Researcher: The target is acylphosphatase, with this sequence: MTDSVRLSVWVHGRVQGVGFRWWTRSRALELGLTGFARNTRDGRVHVIAEGPRDRCDKLLALLRSGNTPGRVDLVVEDWGAAQGELTGFEER

The starting minibinder is: MSREEILDMGSLLSYLVVKFGDNKEKIMKELERIYKMDEKMRKNMNEFIEVLIELKKKFKPGASKQEIASVLFKKAVQMLKEMAAQ

Predicted structure:
């Protein structure tokens, strides 16, 4: 039995003001993930997603796919245990 | 430093080293624009940047930027955690 995990992702590129957070939310909802995508003040998007590891893996692959709004230059991620505090998936 | 702050700074450090290579002055200037740092933190960041630059040099020519960034991120987070534990 697999517990939920927490995926923390920082996305670098031309990713603000181009519909990237909306796209990320749409993909995360299709995958049944909770969390959020937020713009940082320095131009990154920070994504938090919680759910089954395989679903989080799929989201990460989509963020790296080259098939996103804008242009993704680099994606780095950290994995942890789900905290269970998140409902839905938001743009912040 | 909280865990989230460590990861946030680690992400930025890894990106800046990939983007600016061995230009330590430019990397530090960009970092200072985003983070307010006292003298001790600034000294630590200079040391971390040098470590990351040297680590980047160990990759083969043509290694992907994403591969390099992932390795640098993990190293940056490690160093930041060690600093925060002191």
């Amino acid at each position: 039995m697999t517990d939920s995990v927490r995926l923390s992702v920082w996305v670098h590129g031309r990713v603000q003001g181009v519909g990237f957070r909306w796209w990320t939310r749409s993909r995360a909802l299709e995958l049944g993930l909770t969390g959020f995508a937020r713009n940082t003040r320095d131009g990154r998007v920070h994504v938090i997603a919680e759910g089954p590891r395989d679903r989080c893996d799929k989201l990460l692959a989509l963020l790296r796919s080259g098939n996103t709004p804008g242009r993704v230059d680099l994606v780095v991620e950290d994995w942890g245990a789900a905290q269970g505090e998140l409902t839905g998936f938001e743009e912040r | 430093m909280s865990r989230e702050e460590i990861l946030d700074m680690g992400s930025l450090l890894s990106y800046l080293v990939v983007k600016f290579g061995d230009n330590k002055e430019k990397i530090m200037k960009e970092l200072e624009r985003i983070y307010k740092m006292d003298e001790k933190m600034r000294k630590n960041m200079n040391e971390f940047i040098e470590v990351l630059i040297e680590l980047k040099k160990k990759f083969k020519p043509g290694a992907s930027k994403q591969e390099i960034a992932s390795v640098l991120f993990k190293k940056a987070v490690q160093m930041l955690k060690e600093m925060a534990a002191q």

Modeller: All structures and outcomes here are computed by a structural model, so they are plausible but unmeasured.

Researcher: The first trial changes aspartate 8 to serine in the binder's first helix. Asp8 makes a salt bridge and a backbone hydrogen bond with target Arg44. Which way does that push binding?

Modeller: Upward, in the prediction, so this becomes the best design so far. Ser8 keeps the backbone bond, hydrogen-bonds to Arg44 in place of the salt bridge, and packs against target Trp10. Elsewhere, binder Tyr15 gains a hydrogen bond to target Asp73, and Ser11 and Phe73 gain packing while Val18 and Gln66 lose some. The smaller side chain may let the helix settle closer.

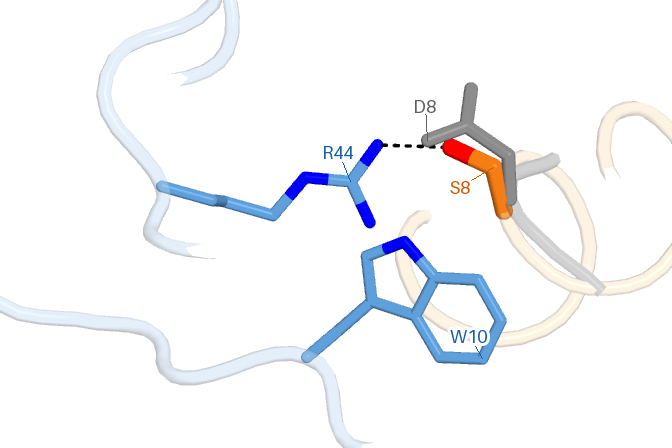
Aspartate 8 to serine, with the old side chain gray, the new one orange, and target Trp10 and Arg44 blue. These views use one predicted model apiece and draw its polar contacts as dashes; the text goes by what most predictions agree on, which may be fewer bonds.

Researcher: Building on Ser8, binder Leu7 lies against target Trp10 and Asp78. Does leucine 7 to isoleucine compromise binding?

Modeller: Yes, the predicted loss is large. Ile7 touches Asp78 but not Trp10. Branching next to the backbone probably fits this helical position poorly.

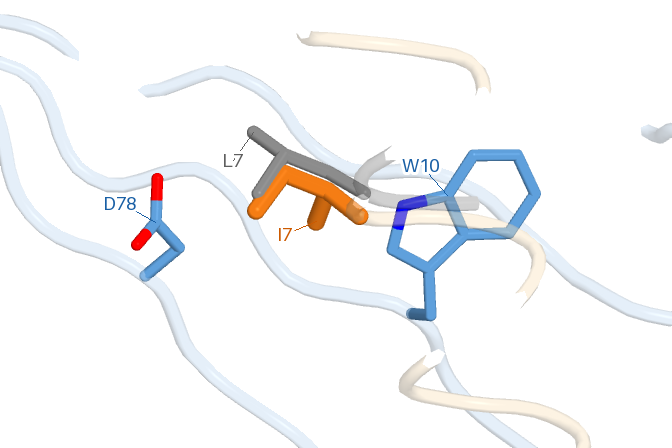
Leucine 7 to isoleucine, beside target Trp10 and Asp78.

Researcher: Ile34, in the binder's second helix, rests on Asp42 in a target loop. Can you tell me whether isoleucine 34 to asparagine damages the interface?

Modeller: Binding likely suffers. Asn34 still touches Asp42, so the contacts don't explain the drop.

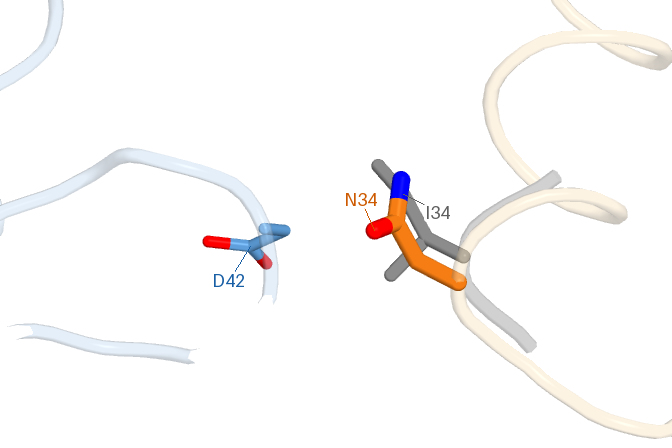
Isoleucine 34 to asparagine, beside target Asp42.

Researcher: Phe73, in the binder's fourth helix, covers target Val76 and Asp78. Would phenylalanine 73 to valine make a stronger or weaker candidate?

Modeller: Much weaker, by the prediction. Val73 keeps Val76 but loses Asp78, and is probably too short to cover this stretch of strand.

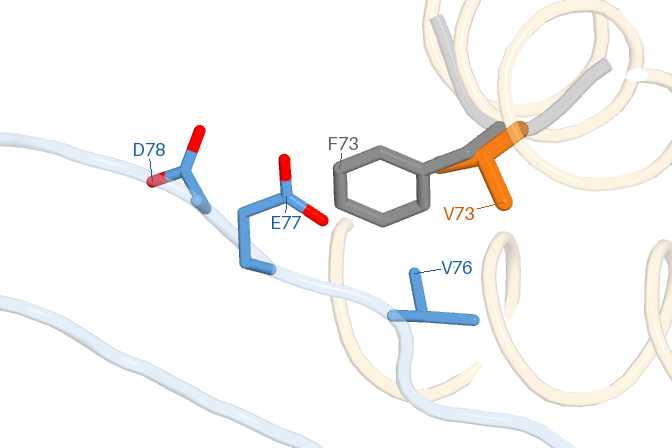
Phenylalanine 73 to valine, near target Val76, Glu77 and Asp78.

Researcher: In the same helix, Gln66 touches target Leu74 and hydrogen-bonds to the backbone of Val75. Where does glutamine 66 to methionine take binding?

Modeller: Sharply downward, in the model. Met66 gives up those contacts for target Arg64, and binder Tyr15 loses its bond to Asp73. Methionine lacks the amide that likely suits the strand's exposed backbone.

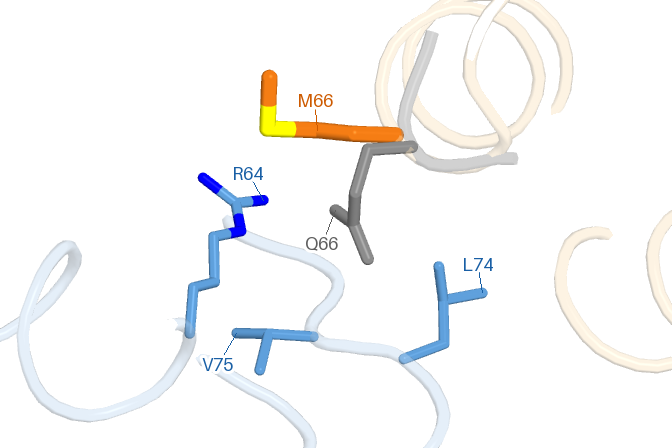
Glutamine 66 to methionine, with target Arg64, Leu74 and Val75.

Researcher: Back in the first helix, Glu4 forms a salt bridge with target Arg38, and both touches and hydrogen-bonds to His46. Does glutamate 4 to tyrosine cost anything?

Modeller: No, it is predicted to roughly match the best design so far, which stays unchanged. Tyr4 lies against target Trp10, Arg38 and His46 and hydrogen-bonds to Arg38. Ring packing may offset the lost charge pairing.

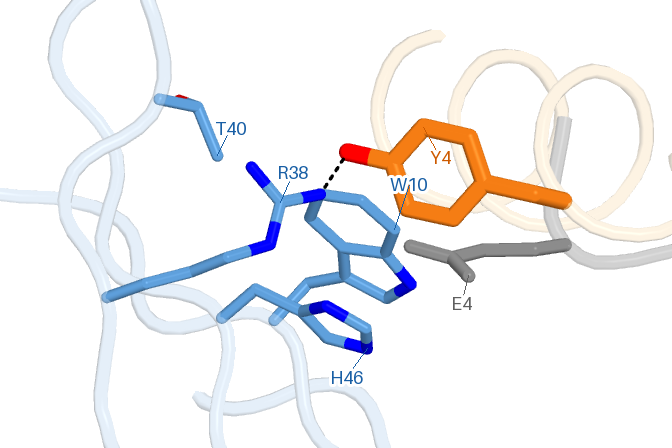
Glutamate 4 to tyrosine, among target Trp10, Arg38, Thr40 and His46.

Researcher: Would glutamine 66 to leucine harm the interface, where binder Gln66 meets target Leu74 and Val75?

Modeller: Yes, binding likely suffers. Like methionine, Leu66 contacts target Arg64 instead, and its side chain cannot hydrogen-bond to the strand.

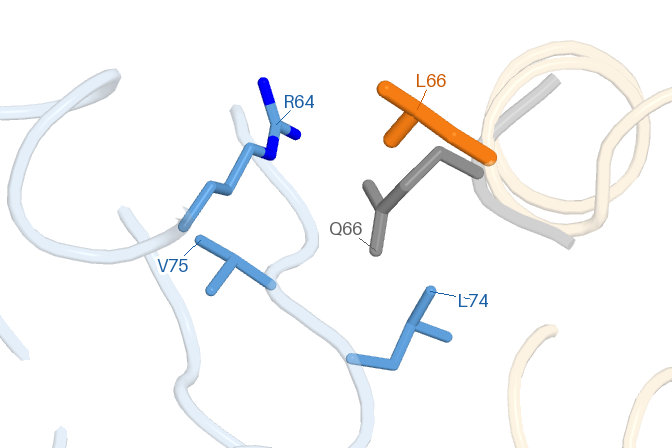
Glutamine 66 to leucine, with target Arg64, Leu74 and Val75.

Researcher: Ala69, in the binder's fourth helix, sits against target Leu74. Is the alanine 69 to arginine variant stronger or weaker?

Modeller: Far weaker, it seems, and the model finds no reliable placement for the binder. A long, charged side chain probably has no room against that hydrophobic residue.

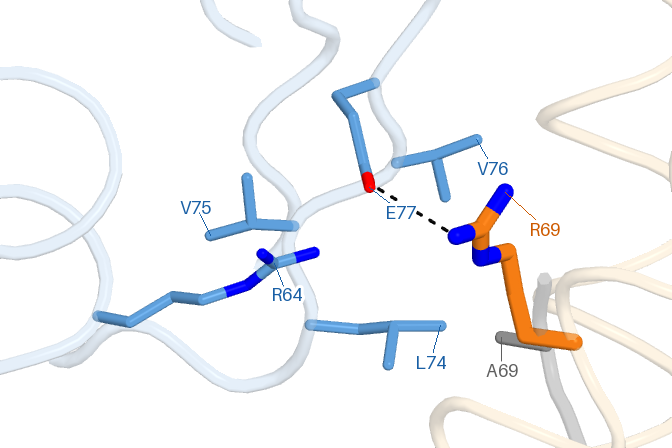
Alanine 69 to arginine, near target Arg64 and Leu74 through Glu77.

Researcher: Ser11, in the binder's first helix, touches target Trp10 and Val76 and hydrogen-bonds to His12. In which direction does serine 11 to tryptophan move binding?

Modeller: Steeply downward, as predicted, with the binding arrangement left uncertain. The bulky indole likely cannot fit between helix and sheet.

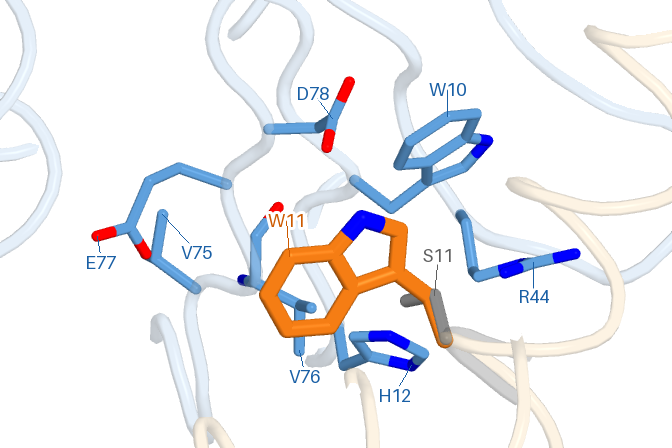
Serine 11 to tryptophan, overlaid on the earlier design's pose, near target Trp10, His12 and Val76.

Researcher: Does glutamine 66 to phenylalanine set the binder back, given Gln66's contacts with target Leu74 and Val75?

Modeller: Yes, severely in the model. Phe66 touches target Arg64 and Leu74 but has no bond to Val75, and binder Ser11 and Tyr15 lose their hydrogen bonds. Each nonpolar replacement fares worse, suggesting that glutamine's polarity matters.

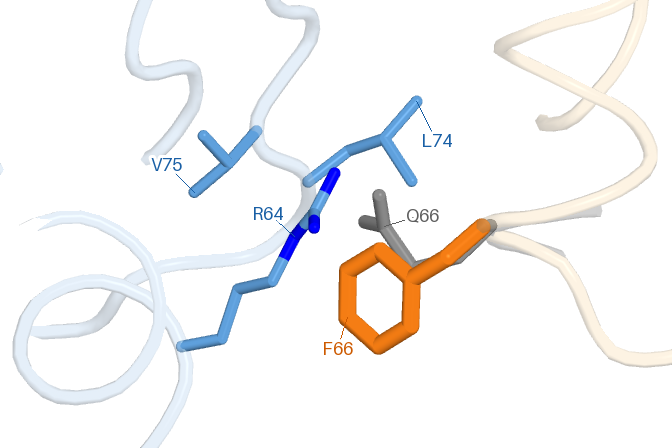
Glutamine 66 to phenylalanine, with target Arg64, Leu74 and Val75.

Researcher: Can you say whether alanine 69 to phenylalanine disrupts the spot where binder Ala69 meets target Leu74?

Modeller: Binding likely suffers badly. Phe69 reaches target His12, Leu74 and Val76, but binder Glu4 loses its salt bridge and His46 packing, and Ser11 leaves Val76. The ring may gain its contacts by levering the first helix out of place.

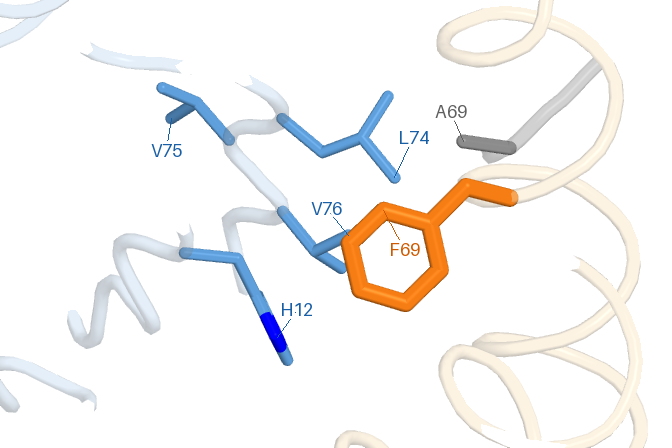
Alanine 69 to phenylalanine, with target His12, Leu74, Val75 and Val76.

Researcher: And would alanine 69 to tyrosine, at that same contact with target Leu74, be stronger or weaker?

Modeller: Much weaker, it appears, with no dependable model of the complex. Charged, nonpolar and polar replacements all fare poorly, which points to size as the problem.

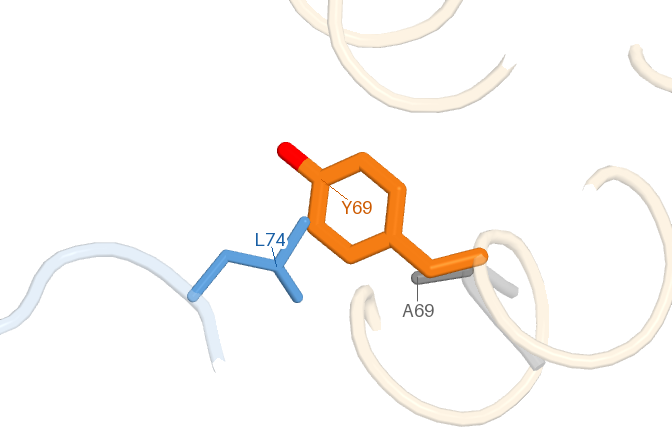
Alanine 69 to tyrosine, beside target Leu74.

Researcher: Lys65, in the binder's fourth helix, only grazes target Leu74. Which way does lysine 65 to isoleucine shift binding?

Modeller: Downward, in the prediction. Ile65 makes equally faint contact, and binder Tyr15 loses its bond to target Asp73. The local contacts offer no clear reason.

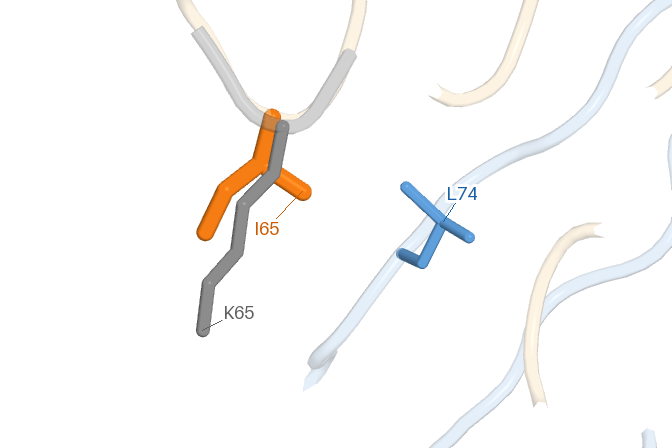
Lysine 65 to isoleucine, near target Leu74.

Researcher: Binder Tyr15 itself lies on target His12 and Leu74 while hydrogen-bonding to Asp73. Does tyrosine 15 to isoleucine compromise binding?

Modeller: Yes, predicted binding falls. Ile15 keeps the packing but cannot bond to Asp73. Binder Val18 and Gln66 regain packing, while Ser11 loses target His12 and Val76. Tyrosine's reach and hydroxyl probably both help.

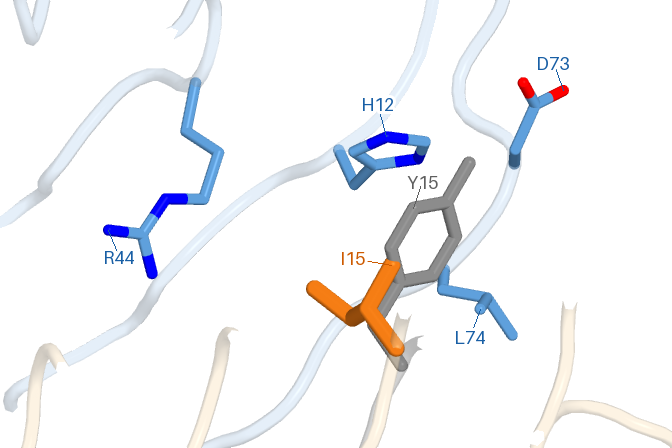
Tyrosine 15 to isoleucine, with target His12, Arg44, Asp73 and Leu74.

Researcher: Lys29, in the binder's second helix, has no lasting contact with the target. Would lysine 29 to arginine hurt the interface?

Modeller: No, binding likely holds about level, and the mutation isn't kept. Arg29 also stays clear of the target and preserves the charge, so presumably little changes.

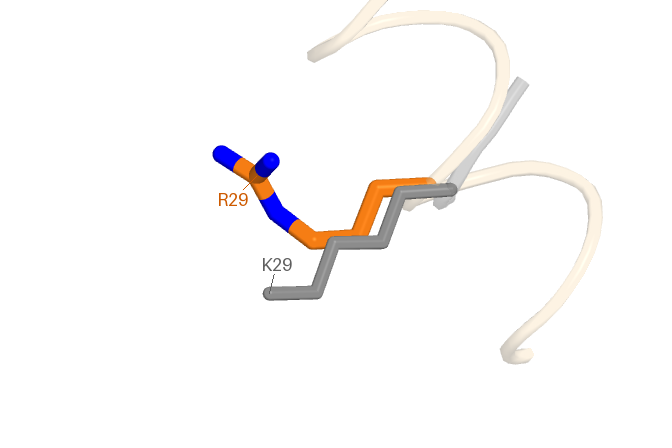
Lysine 29 to arginine, with no target residue close enough to draw.

Researcher: Binder Ser8 touches target Trp10 and hydrogen-bonds to Arg44. Does serine 8 to valine give a stronger or weaker candidate?

Modeller: A far weaker one, the model suggests. Val8 retains Trp10 and the backbone bond but loses the other bond to Arg44, and binder Glu4, Leu7 and Ser11 shed contacts. A branched side chain with no hydroxyl may unsettle the helix.

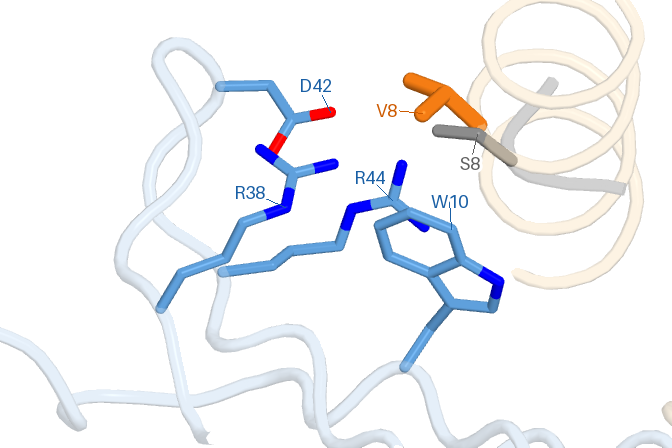
Serine 8 to valine, with target Trp10, Arg38, Asp42 and Arg44.

Researcher: Where does phenylalanine 73 to lysine send binding, replacing the binder's ring over target Val76 and Asp78?

Modeller: Downward, by the prediction. Lys73 touches Val76, hydrogen-bonds to the target's Glu77 backbone and forms a salt bridge with Asp78, while binder Tyr15 loses its bond to Asp73. Those polar gains apparently cannot replace the ring's broad surface.

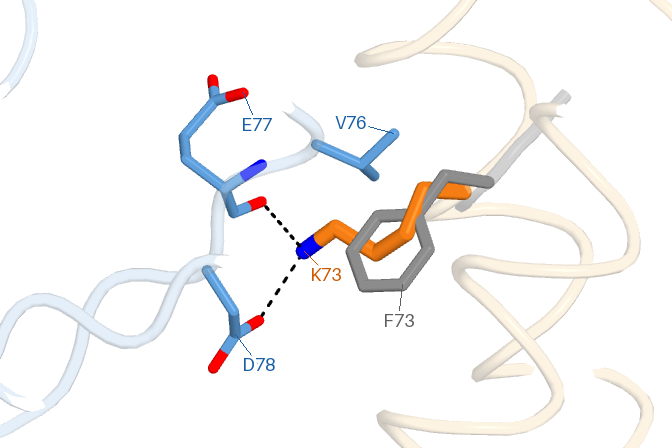
Phenylalanine 73 to lysine, with target Val76, Glu77 and Asp78.

Researcher: Binder Ser11 touches target Trp10 and Val76 and bonds to His12. Does serine 11 to alanine compromise binding?

Modeller: No, it is a predicted improvement and becomes the best design so far. Ala11 keeps the packing without the hydrogen bond. Binder Leu12 now meets target Arg44, while Leu7 leaves Trp10. A small, nonpolar, helix-favoring residue probably suits this snug spot better than a hydroxyl does.

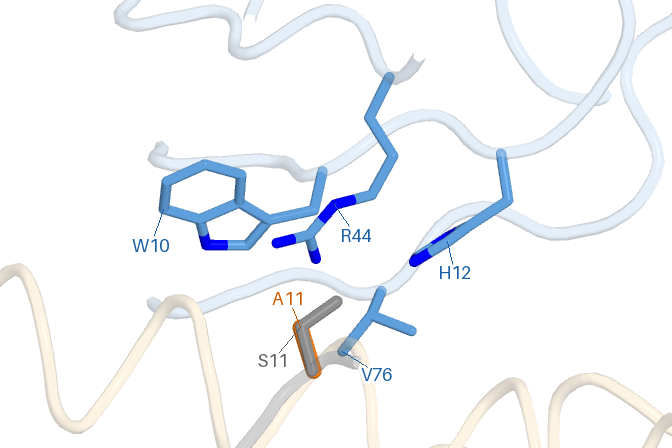
Serine 11 to alanine, with target Trp10, His12, Arg44 and Val76.

Researcher: With Ala11 in place, would serine 8 to tryptophan damage the interface where binder Ser8 meets target Trp10 and Arg44?

Modeller: Yes, binding likely suffers greatly, and the model cannot place the binder with confidence. The indole probably overcrowds the space between those residues.

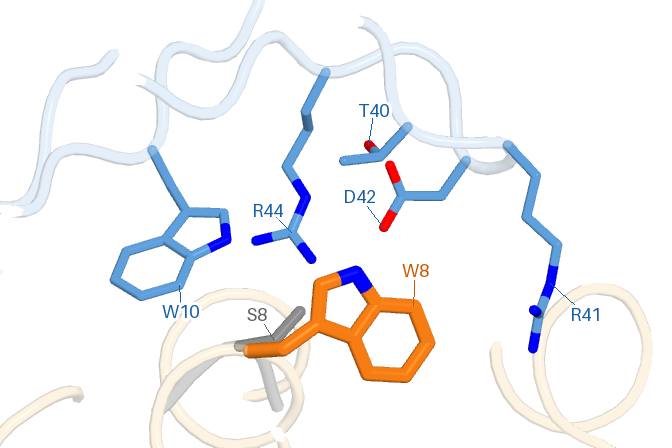
Serine 8 to tryptophan, near target Trp10, Thr40, Arg41, Asp42 and Arg44.

Researcher: Which design is best overall?

Modeller: The one combining aspartate 8 to serine with serine 11 to alanine. It is predicted to bind far better than the start, with a confidently modelled interface. Its sequence is: MSREEILSMGALLSYLVVKFGDNKEKIMKELERIYKMDEKMRKNMNEFIEVLIELKKKFKPGASKQEIASVLFKKAVQMLKEMAAQ

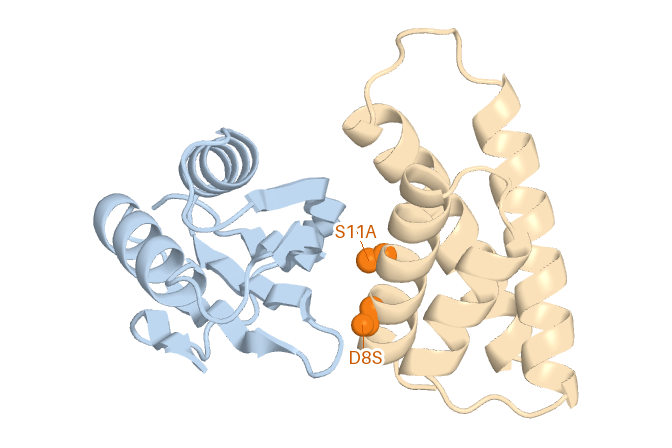
The final complex, with the target pale blue, the binder pale orange and the changed side chains as orange spheres.

Researcher: What does this target want from a binder?

Modeller: The predictions favor the first and fourth helices lying close against the target's sheet, with small residues at the tightest points. That means serine at binder position 8, polar enough to bond to target Arg44, alanine at 11 against Trp10 and Val76, and alanine at 69 against Leu74.

Around these, they favor binder Tyr15 reaching target His12, Leu74 and Asp73, Phe73 covering Val76 and Asp78, Leu7 beside Asp78, and Ile34 on Asp42. Glutamine is preferred at binder position 66, although the final model no longer shows its bond to target Val75. Binder Arg3 pairs with target Asp78, and position 4 accepts glutamate or tyrosine.

The predictions argue against bulk at binder positions 8, 11 and 69, branching next to the backbone at 7 and 8, nonpolar replacements at 65 and 66, and giving up the rings at 15 and 73. Close fit seems to count for more here than an extra salt bridge.